The target is a HicA-family toxin, the toxin component of an Actinomycetes toxin-antitoxin system.

Target sequence: MTKRKDLIKTLSKHAQDNGLNMRVTEGKNHTRIWIGDKYTTIPRHTEIPNQFAKAILKQIGIEP

Starting binder, a nanobody numbered straight along its chain: QVQLVESGGGSVQAGGSLRLSCAASGSISNFEMMGWYRQAPGKQRELVAAIVSDDDIVYADFVKGRFTISRDNAKNTVYLQMNSLKPEDTAVYYCKAQRPIYSNLYPLNGYWGQGTQVTVSS

Predicted structure:
């Protein structure tokens, strides 16, 4: 399991480190995130399955 | 499987207009994000415009005010009205559709159309 807040910190650091705009809005069942030209969604659960966390990072272009 | 079918591309003179359409078909039709990307020769693919659900619209800085994105959720179709076209808008325009992570993990990069050529002459 991955903590939602840690995942958001990772995304925010990635955007900052690469000079990319990060835009966060709330949808009905998830948080919507744009980083540069890439879009992803994050569930609102405190903890997120590692499989979903890994997919979110890949959608944004953060390679392990 | 989902297919994205694009139409409306073509050649126009600078200052002209084009309207692109992209319809999503197949067994799964409720996309959260639909949008348009473009790629000019020798350049990376870049976002043009996207609409998330019915209420969250994003435009790239270079197209704001000239292009308008809209969608018909009942038909899973997204439109791009392009006005005041410039030669630098010449590119292949790709439709993209994407679901929330918790809904379907694959394909991770979302669904892409085949692309439609837009050519703007001086």

Every structure and every binding outcome below was computed from predicted complexes, and none was measured.

## Mutant 1: positions 52, 58, 102 and 108

The first mutant took the starting binder as the parent sequence and carried four substitutions: V to Y at position 52 and V to P at position 58, both in CDR2, and Y to F at position 102 and L to V at position 108, both in CDR3. V52 had lain against the target's R32 and Y39, and V58 against W34. Y102 had hydrogen-bonded to H30 and touched P43, while L108 had covered A55 and K58 and bonded to Q59 through its backbone.

Tagged with these four substitutions, the binder was predicted to bind the target far less readily, so the parent sequence stayed. The model could not place the mutant reliably, so contacts do not explain the loss.

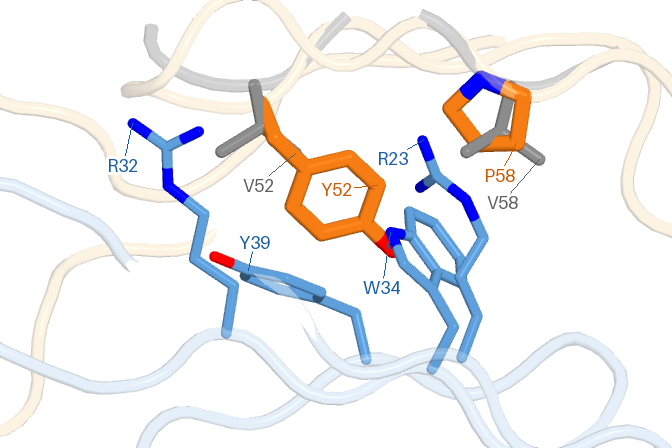
V52Y and V58P, with the mutant laid onto the earlier design's pose, near target residues R23, R32, W34 and Y39; old side chains are gray, new ones orange and target residues blue. In every panel, a dashed line is a polar contact in that particular model; the text follows the consensus of the predictions, so the two can differ.

## Mutant 2: positions 50, 58, 98 and 102

This mutant combined A to V at position 50 and V to F at position 58 in CDR2 with Q to I at position 98 and Y to D at position 102 in CDR3. A50 and V58 had both rested on the target's W34. The Q98 side chain had hydrogen-bonded to the backbone of Y39, and Y102 had bonded to H30.

Against the parent sequence, the set was predicted to lose heavily on binding, and it was dropped. No dependable pose emerged. One plausible cost is at position 98, since isoleucine's side chain cannot hydrogen-bond to Y39.

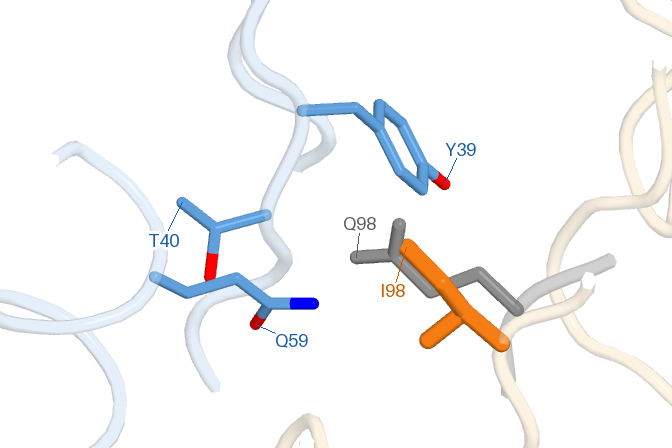
Q98I near target residues Y39, T40 and Q59.

## Mutant 3: position 58

Here a single substitution was tested: V to R at position 58 in CDR2, where valine had sat against the target's W34.

The annotation for this binder was that the substitution should make it bind the target worse, by a plain margin. The parent sequence was kept. R58 still covered W34 but brought its positive charge close to the target's R23, and the binder's D56 lost a hydrogen bond to T25. The likely reason is that the like charges met without any new bond in compensation.

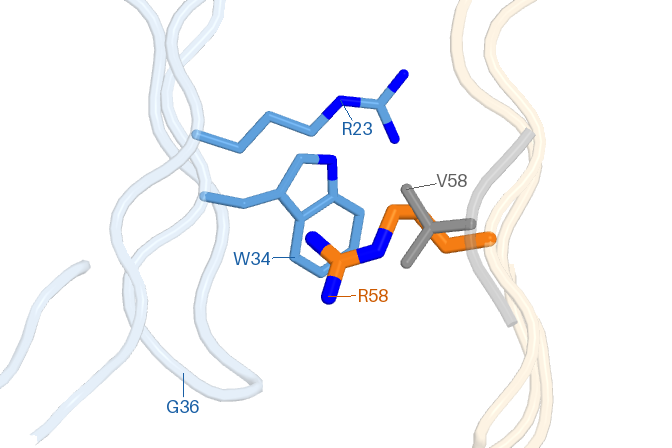
V58R near target residues R23, W34 and G36.

## Mutant 4: positions 32, 50, 98 and 105

Four substitutions came together: E to L at position 32 in CDR1, A to I at position 50 in CDR2, and Q to I at position 98 and L to I at position 105 in CDR3. E32 had formed a salt bridge with the target's R32 and hydrogen bonds to H30 and Y39. A50 had touched W34, Q98 had bonded to the backbone of Y39, and L105 had lain on Q51 and F52.

Binding to the target was predicted to be severely impaired, and the parent sequence stood. The pose was unreliable, but uncharged leucine cannot form a salt bridge with R32, which may account for part of the loss.

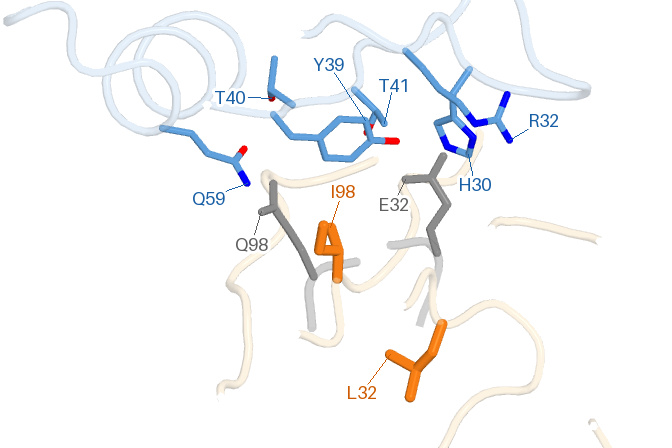
E32L and Q98I near target residues H30, R32, Y39, T40, T41 and Q59.

## Mutant 5: positions 50, 102, 105 and 108

This mutant carried A to F at position 50 in CDR2, plus Y to A at position 102, L to F at position 105 and L to R at position 108 in CDR3. The old residues had met W34 (A50), H30 and P43 (Y102), Q51 and F52 (L105), and A55 and K58 (L108) on the target.

Applied to this binder, the set was predicted to yield a much looser binder of the target, and it was not carried forward. The placement was again untrustworthy. Charged arginine probably suits the greasy surface near A55 poorly.

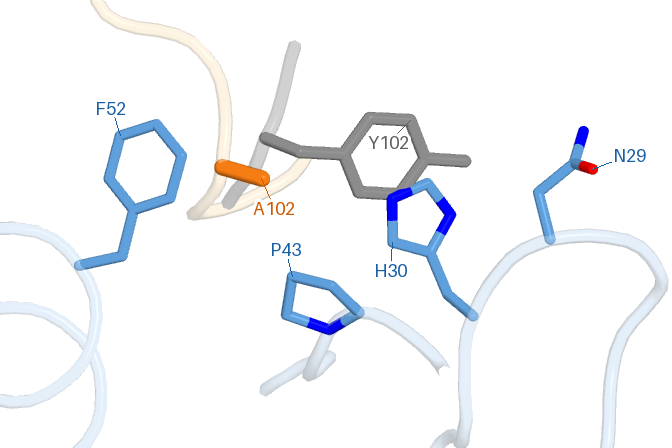
Y102A near target residues N29, H30, P43 and F52.

## Mutant 6: positions 52, 58 and 109

The substitutions were V to L at position 52 and V to R at position 58 in CDR2, with N to H at position 109 in CDR3. V52 had lain against the target's R32 and Y39 and V58 against W34, while N109 had made no lasting contact.

With these three in place, the binder was predicted to bind the target more readily, and it became the new parent sequence. L52 kept its predecessor's contacts. R58 still sat near R23 and on W34, but its side chain now hydrogen-bonded to the backbone of G36. H109 only grazed Q59. Elsewhere, D54 gained a salt bridge with R32 as D55 lost one. The new bond to G36 may help offset the charge near R23, though the three substitutions share the credit.

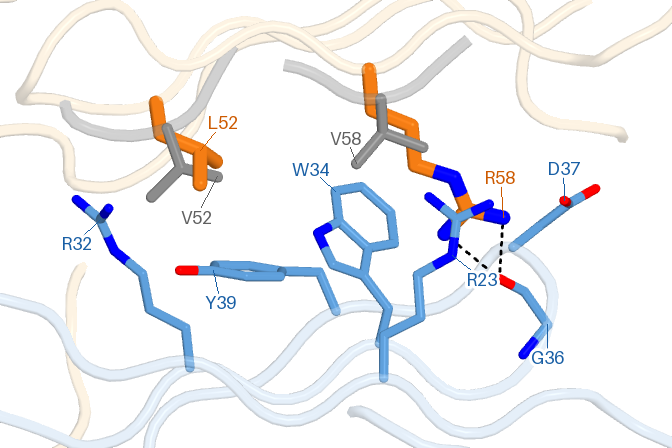
V52L and V58R near target residues R23, R32, W34, G36, D37 and Y39.

## Mutant 7: position 32

E to L at position 32 in CDR1 was now tested alone. In the parent sequence, E32 held a salt bridge with the target's R32, hydrogen bonds to H30 and Y39, and contact with T41.

Against the parent sequence, this substitution was predicted to lose on binding by a wide margin, and E32 was retained. The mutant had no reliable pose. Since nothing else changed, the loss belongs to this position, most likely because leucine cannot replace the acid's charge and polar bonds.

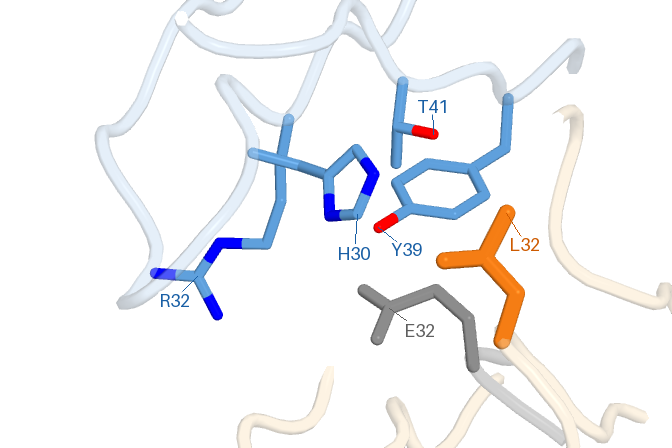
E32L near target residues H30, R32, Y39 and T41.

## Mutant 8: positions 52, 100, 101 and 102

This mutant joined L to Y at position 52 in CDR2 with P to Y at position 100, I to T at position 101 and Y to I at position 102 in CDR3. L52 had covered the target's R32 and Y39, and P100 had touched H30. I101 had lain among F52, A55, I56 and Q59, with a backbone hydrogen bond to T41, and Y102 had bonded to H30.

The annotation was that these changes should make it bind the target far worse, so the parent sequence remained. The binder shifted on the target. Y52 gained a hydrogen bond to W34 and Y100 one to T41, but T101 and I102 held nothing steadily. Smaller, more polar threonine is probably a poor substitute on that greasy patch.

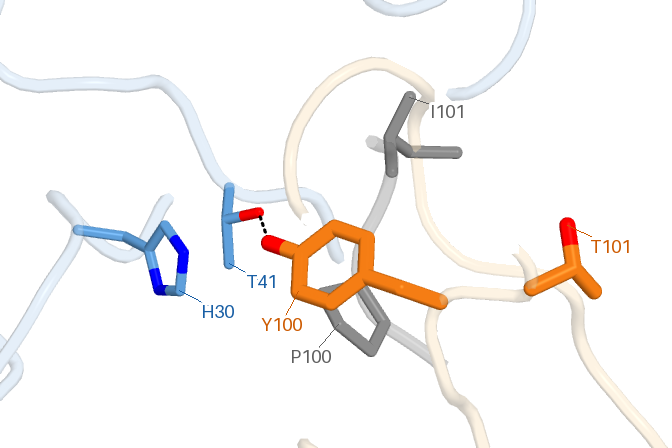
I101T and P100Y, with the old binder laid onto the new pose, near target residues H30 and T41.

## Mutant 9: position 53

One substitution was made, S to Y at position 53 in CDR2. S53 had hydrogen-bonded to the target's R32.

Binding to the target was predicted to be plainly impaired, and serine was kept. Y53 made no lasting contact. Losing the polar link to R32 is the likely reason, with tyrosine's bulk perhaps contributing.

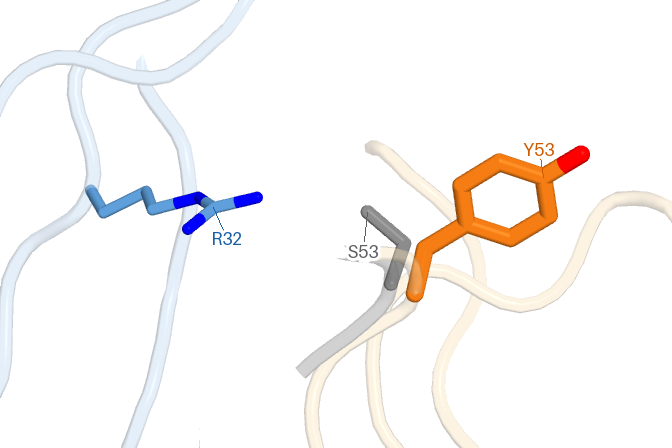
S53Y near target residue R32.

## Mutant 10: positions 58, 102 and 103

The substitutions were R to S at position 58 in CDR2, and Y to W at position 102 and S to G at position 103 in CDR3. R58 had covered the target's W34 and bonded to the backbone of G36, Y102 had bonded to H30, and S103 had touched nothing steadily.

Applied together, they were predicted to yield a looser binder of the target, by a plain margin, and were set aside. S58 bonded to R23 but lost W34 and G36. W102 spread over H30, T41 and P43, and G103 stayed without contact. Serine is probably too short to do arginine's work.

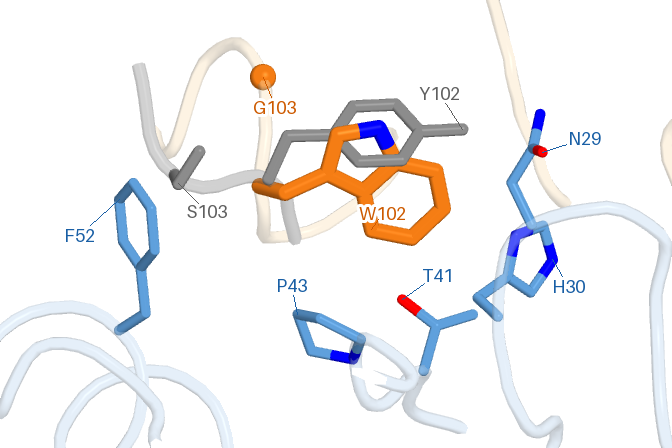
Y102W and S103G near target residues N29, H30, T41, P43 and F52.

## Mutant 11: positions 52, 98 and 104

This mutant carried L to W at position 52 in CDR2, with Q to S at position 98 and N to D at position 104 in CDR3. L52 had lain on the target's R32 and Y39, Q98 had bonded to the backbone of Y39, and N104 had made no steady contact.

Tagged with these three, the binder was predicted to bind the target far less readily, and the parent sequence was unchanged. Without a dependable pose, the contacts cannot say which substitution did the harm.

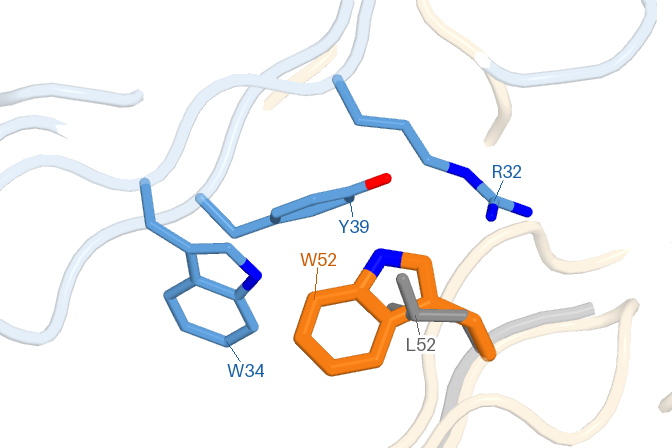
L52W, with the mutant laid onto the earlier design's pose, near target residues R32, W34 and Y39.

## Mutant 12: positions 56, 103, 106 and 110

Four substitutions were combined: D to V at position 56 in CDR2, and S to P at position 103, Y to G at position 106 and G to S at position 110 in CDR3. Only G110 had met the target, lightly, at Q59.

Against the parent sequence, the set was predicted to win on binding, and it became the new parent. S110 hydrogen-bonded to Q59, V56 brushed R32, P103 brushed F52, and G106 touched nothing. Nearby, R58 gained a salt bridge with the target's D37, and L105 settled on F52. Serine's polar side chain may have helped at Q59, but no single substitution can be credited.

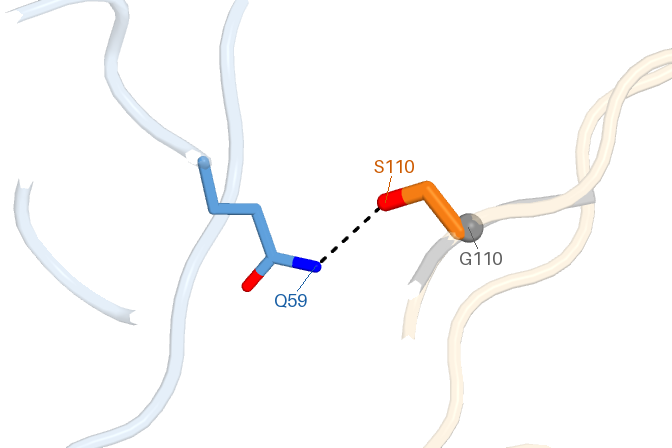
G110S near target residue Q59.

## Mutant 13: positions 33, 54, 56 and 104

The substitutions were M to Y at position 33 in CDR1, D to Y at position 54 and V to T at position 56 in CDR2, and N to D at position 104 in CDR3. M33 had rested on the target's Y39 and D54 had formed a salt bridge with R32. V56 and N104 had made only slight contact, with R32 and F52.

The annotation was that this set should make it bind the target far worse, and it was discarded. The pose was not reliable. Uncharged tyrosine cannot keep D54's salt bridge, which may be part of the cost.

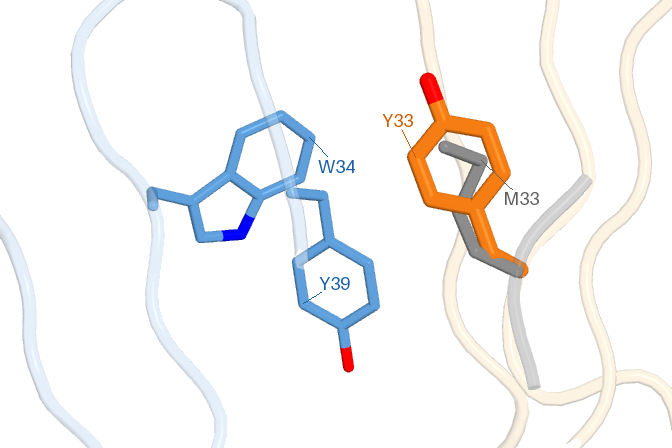
M33Y near target residues W34 and Y39.

## Mutant 14: positions 53, 58 and 100

This mutant brought together S to Y at position 53 and R to H at position 58 in CDR2, and P to Y at position 100 in CDR3. S53 had bonded to the target's R32. R58 had covered R23 and W34, bonded to the backbone of G36 and paired with D37. P100 had touched H30.

Binding to the target was predicted to be plainly impaired, and the parent sequence was kept. Y53 merely skimmed K28 and R32. H58 held W34 and bonded to R23 but lost G36 and D37, while Y100 gained bonds to H30 and T41. Those gains evidently did not make up for the losses, perhaps chiefly the polar ones in CDR2.

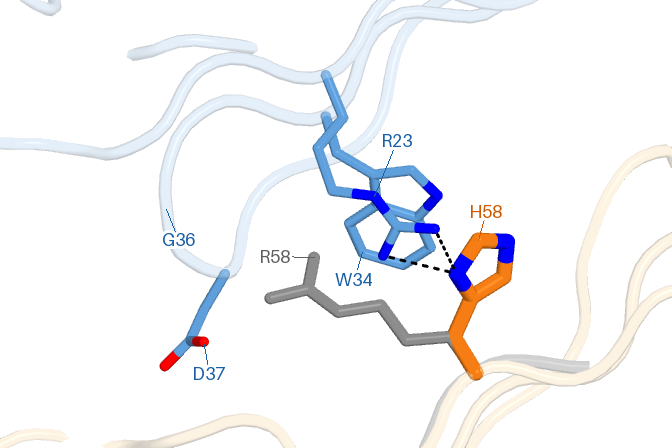
R58H near target residues R23, W34, G36 and D37.

## Mutant 15: position 99

A single substitution, R to N at position 99 in CDR3, replaced an arginine that had made no steady contact with the target.

Applied to this binder, it was predicted to yield a tighter binder of the target, and it became the new parent sequence. N99 hydrogen-bonded to T41 and Q59. Q98 also bonded to Q59, L105 reached P43 and L108 reached F52, although R58 lost its salt bridge with D37. The gain belongs to this substitution, probably because asparagine's polar side chain suits T41 and Q59.

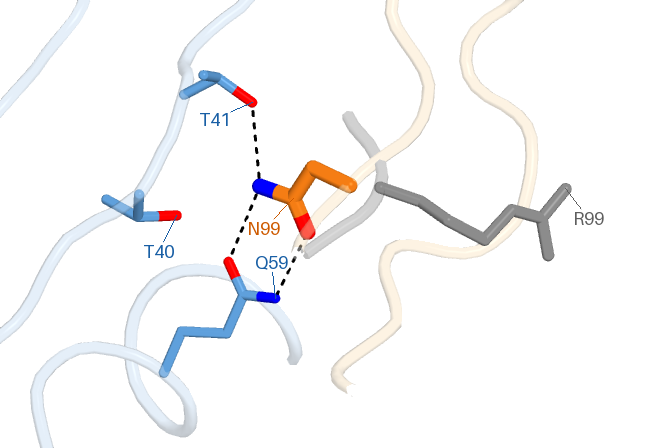
R99N near target residues T40, T41 and Q59.

## Mutant 16: positions 52, 53, 99 and 108

The substitutions were L to M at position 52 and S to R at position 53 in CDR2, with N to Y at position 99 and L to W at position 108 in CDR3. L52 had covered the target's R32 and Y39, S53 had bonded to R32, N99 had bonded to T41 and Q59, and L108 had lain among F52, A55, I56 and Q59.

With all four, the binder was predicted to bind the target far less readily, and the parent sequence held. The binder shifted. M52 kept its contacts and added W34, but R53 and W108 had no steady contact and Y99 only grazed Q59. I101 moved onto F52, A55 and Q59. The lost polar bonds at positions 53 and 99 probably contributed.

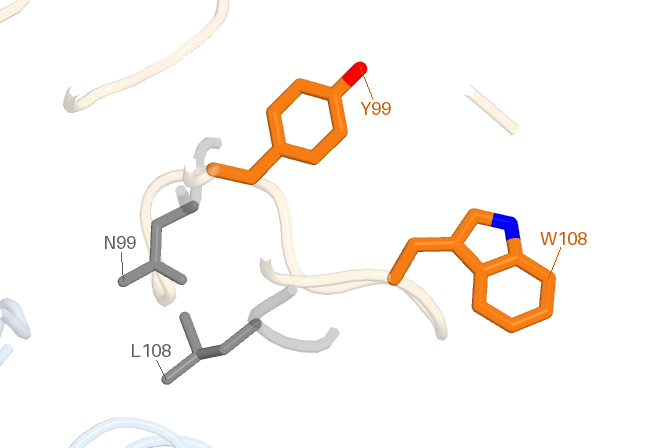
L108W and N99Y, with the old binder laid onto the new pose; no target residue is close enough to be drawn.

## Mutant 17: positions 32, 105, 108 and 110

This mutant combined E to I at position 32 in CDR1 with L to I at position 105, L to A at position 108 and S to T at position 110 in CDR3. E32 had paired with the target's R32 and bonded to H30 and Y39. L105 had touched P43, H45, P49 and F52, L108 had covered F52, A55, I56 and Q59, and S110 had met Q59 lightly.

Against the parent sequence, the set was predicted to lose heavily on binding, and it was not adopted. The pose shifted. I32 touched only Y39, I105 moved to Q51 and F52, A108 lost its contacts, and T110 still only skimmed Q59. Isoleucine's lack of charge at position 32 is a likely contributor.

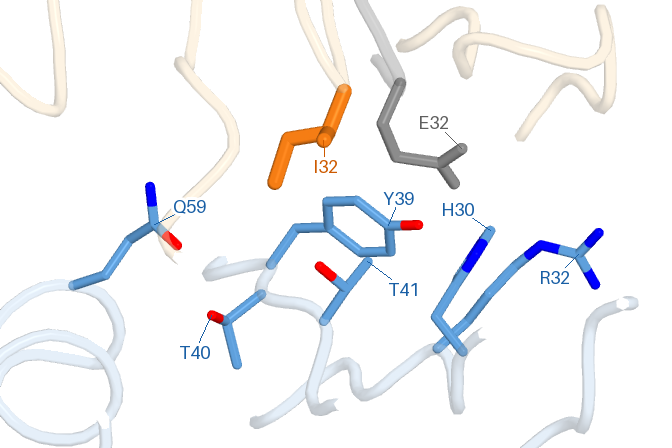
E32I near target residues H30, R32, Y39, T40, T41 and Q59.

## The final sequence

The overall best was mutant 15, which is predicted to bind far better than the starting binder. It carries V52L, D56V, V58R, R99N, S103P, Y106G, N109H and G110S.

Final binder: QVQLVESGGGSVQAGGSLRLSCAASGSISNFEMMGWYRQAPGKQRELVAAILSDDVIRYADFVKGRFTISRDNAKNTVYLQMNSLKPEDTAVYYCKAQNPIYPNLGPLHSYWGQGTQVTVSS

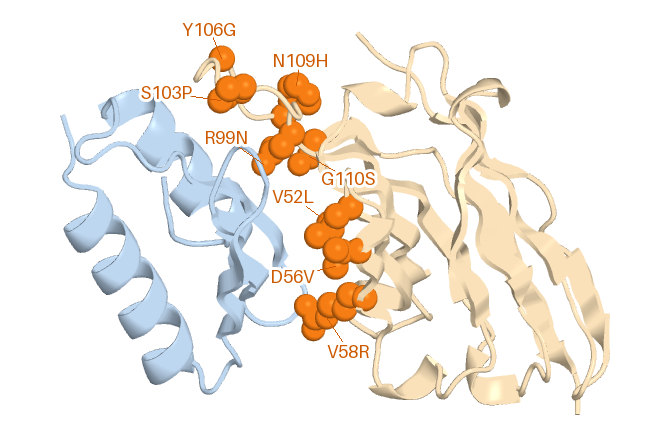
The whole final complex, with the target pale blue, the binder pale orange and the side chains that differ from the start shown as orange spheres.

## What this target wants from a binder

The predictions favor an acid at position 32 above all. E32 answers the target's R32, H30 and Y39; leucine alone there was costly, and both leucine and isoleucine appeared in losing groups. D54 also pairs with R32, though its replacement was tested only in company.

At position 53, a small polar serine is favored. Tyrosine lost on its own, and arginine lost within a group. At position 99, asparagine is the clearest gain, bonding to T41 and Q59. Q98 reaches the backbone of Y39, and isoleucine and serine there appeared only in losing groups.

Position 58 depends on its surroundings. Arginine lost when placed alone in the starting binder, yet belonged to a winning group in which it bonded to G36. Serine and histidine later fared worse, always alongside other changes.

Greasy side chains suit two areas. L52 lies on R32 and Y39, while L105 and L108 cover the patch around P43, F52, A55 and I56. Valine, arginine, tryptophan and alanine at position 108 all sat in losing groups, so leucine's size and character look suitable, but this is not isolated.

The predictions advise against removing the charge at position 32, putting bulk at position 53, or giving up polar bonds to R32, T41 and Q59 for size alone.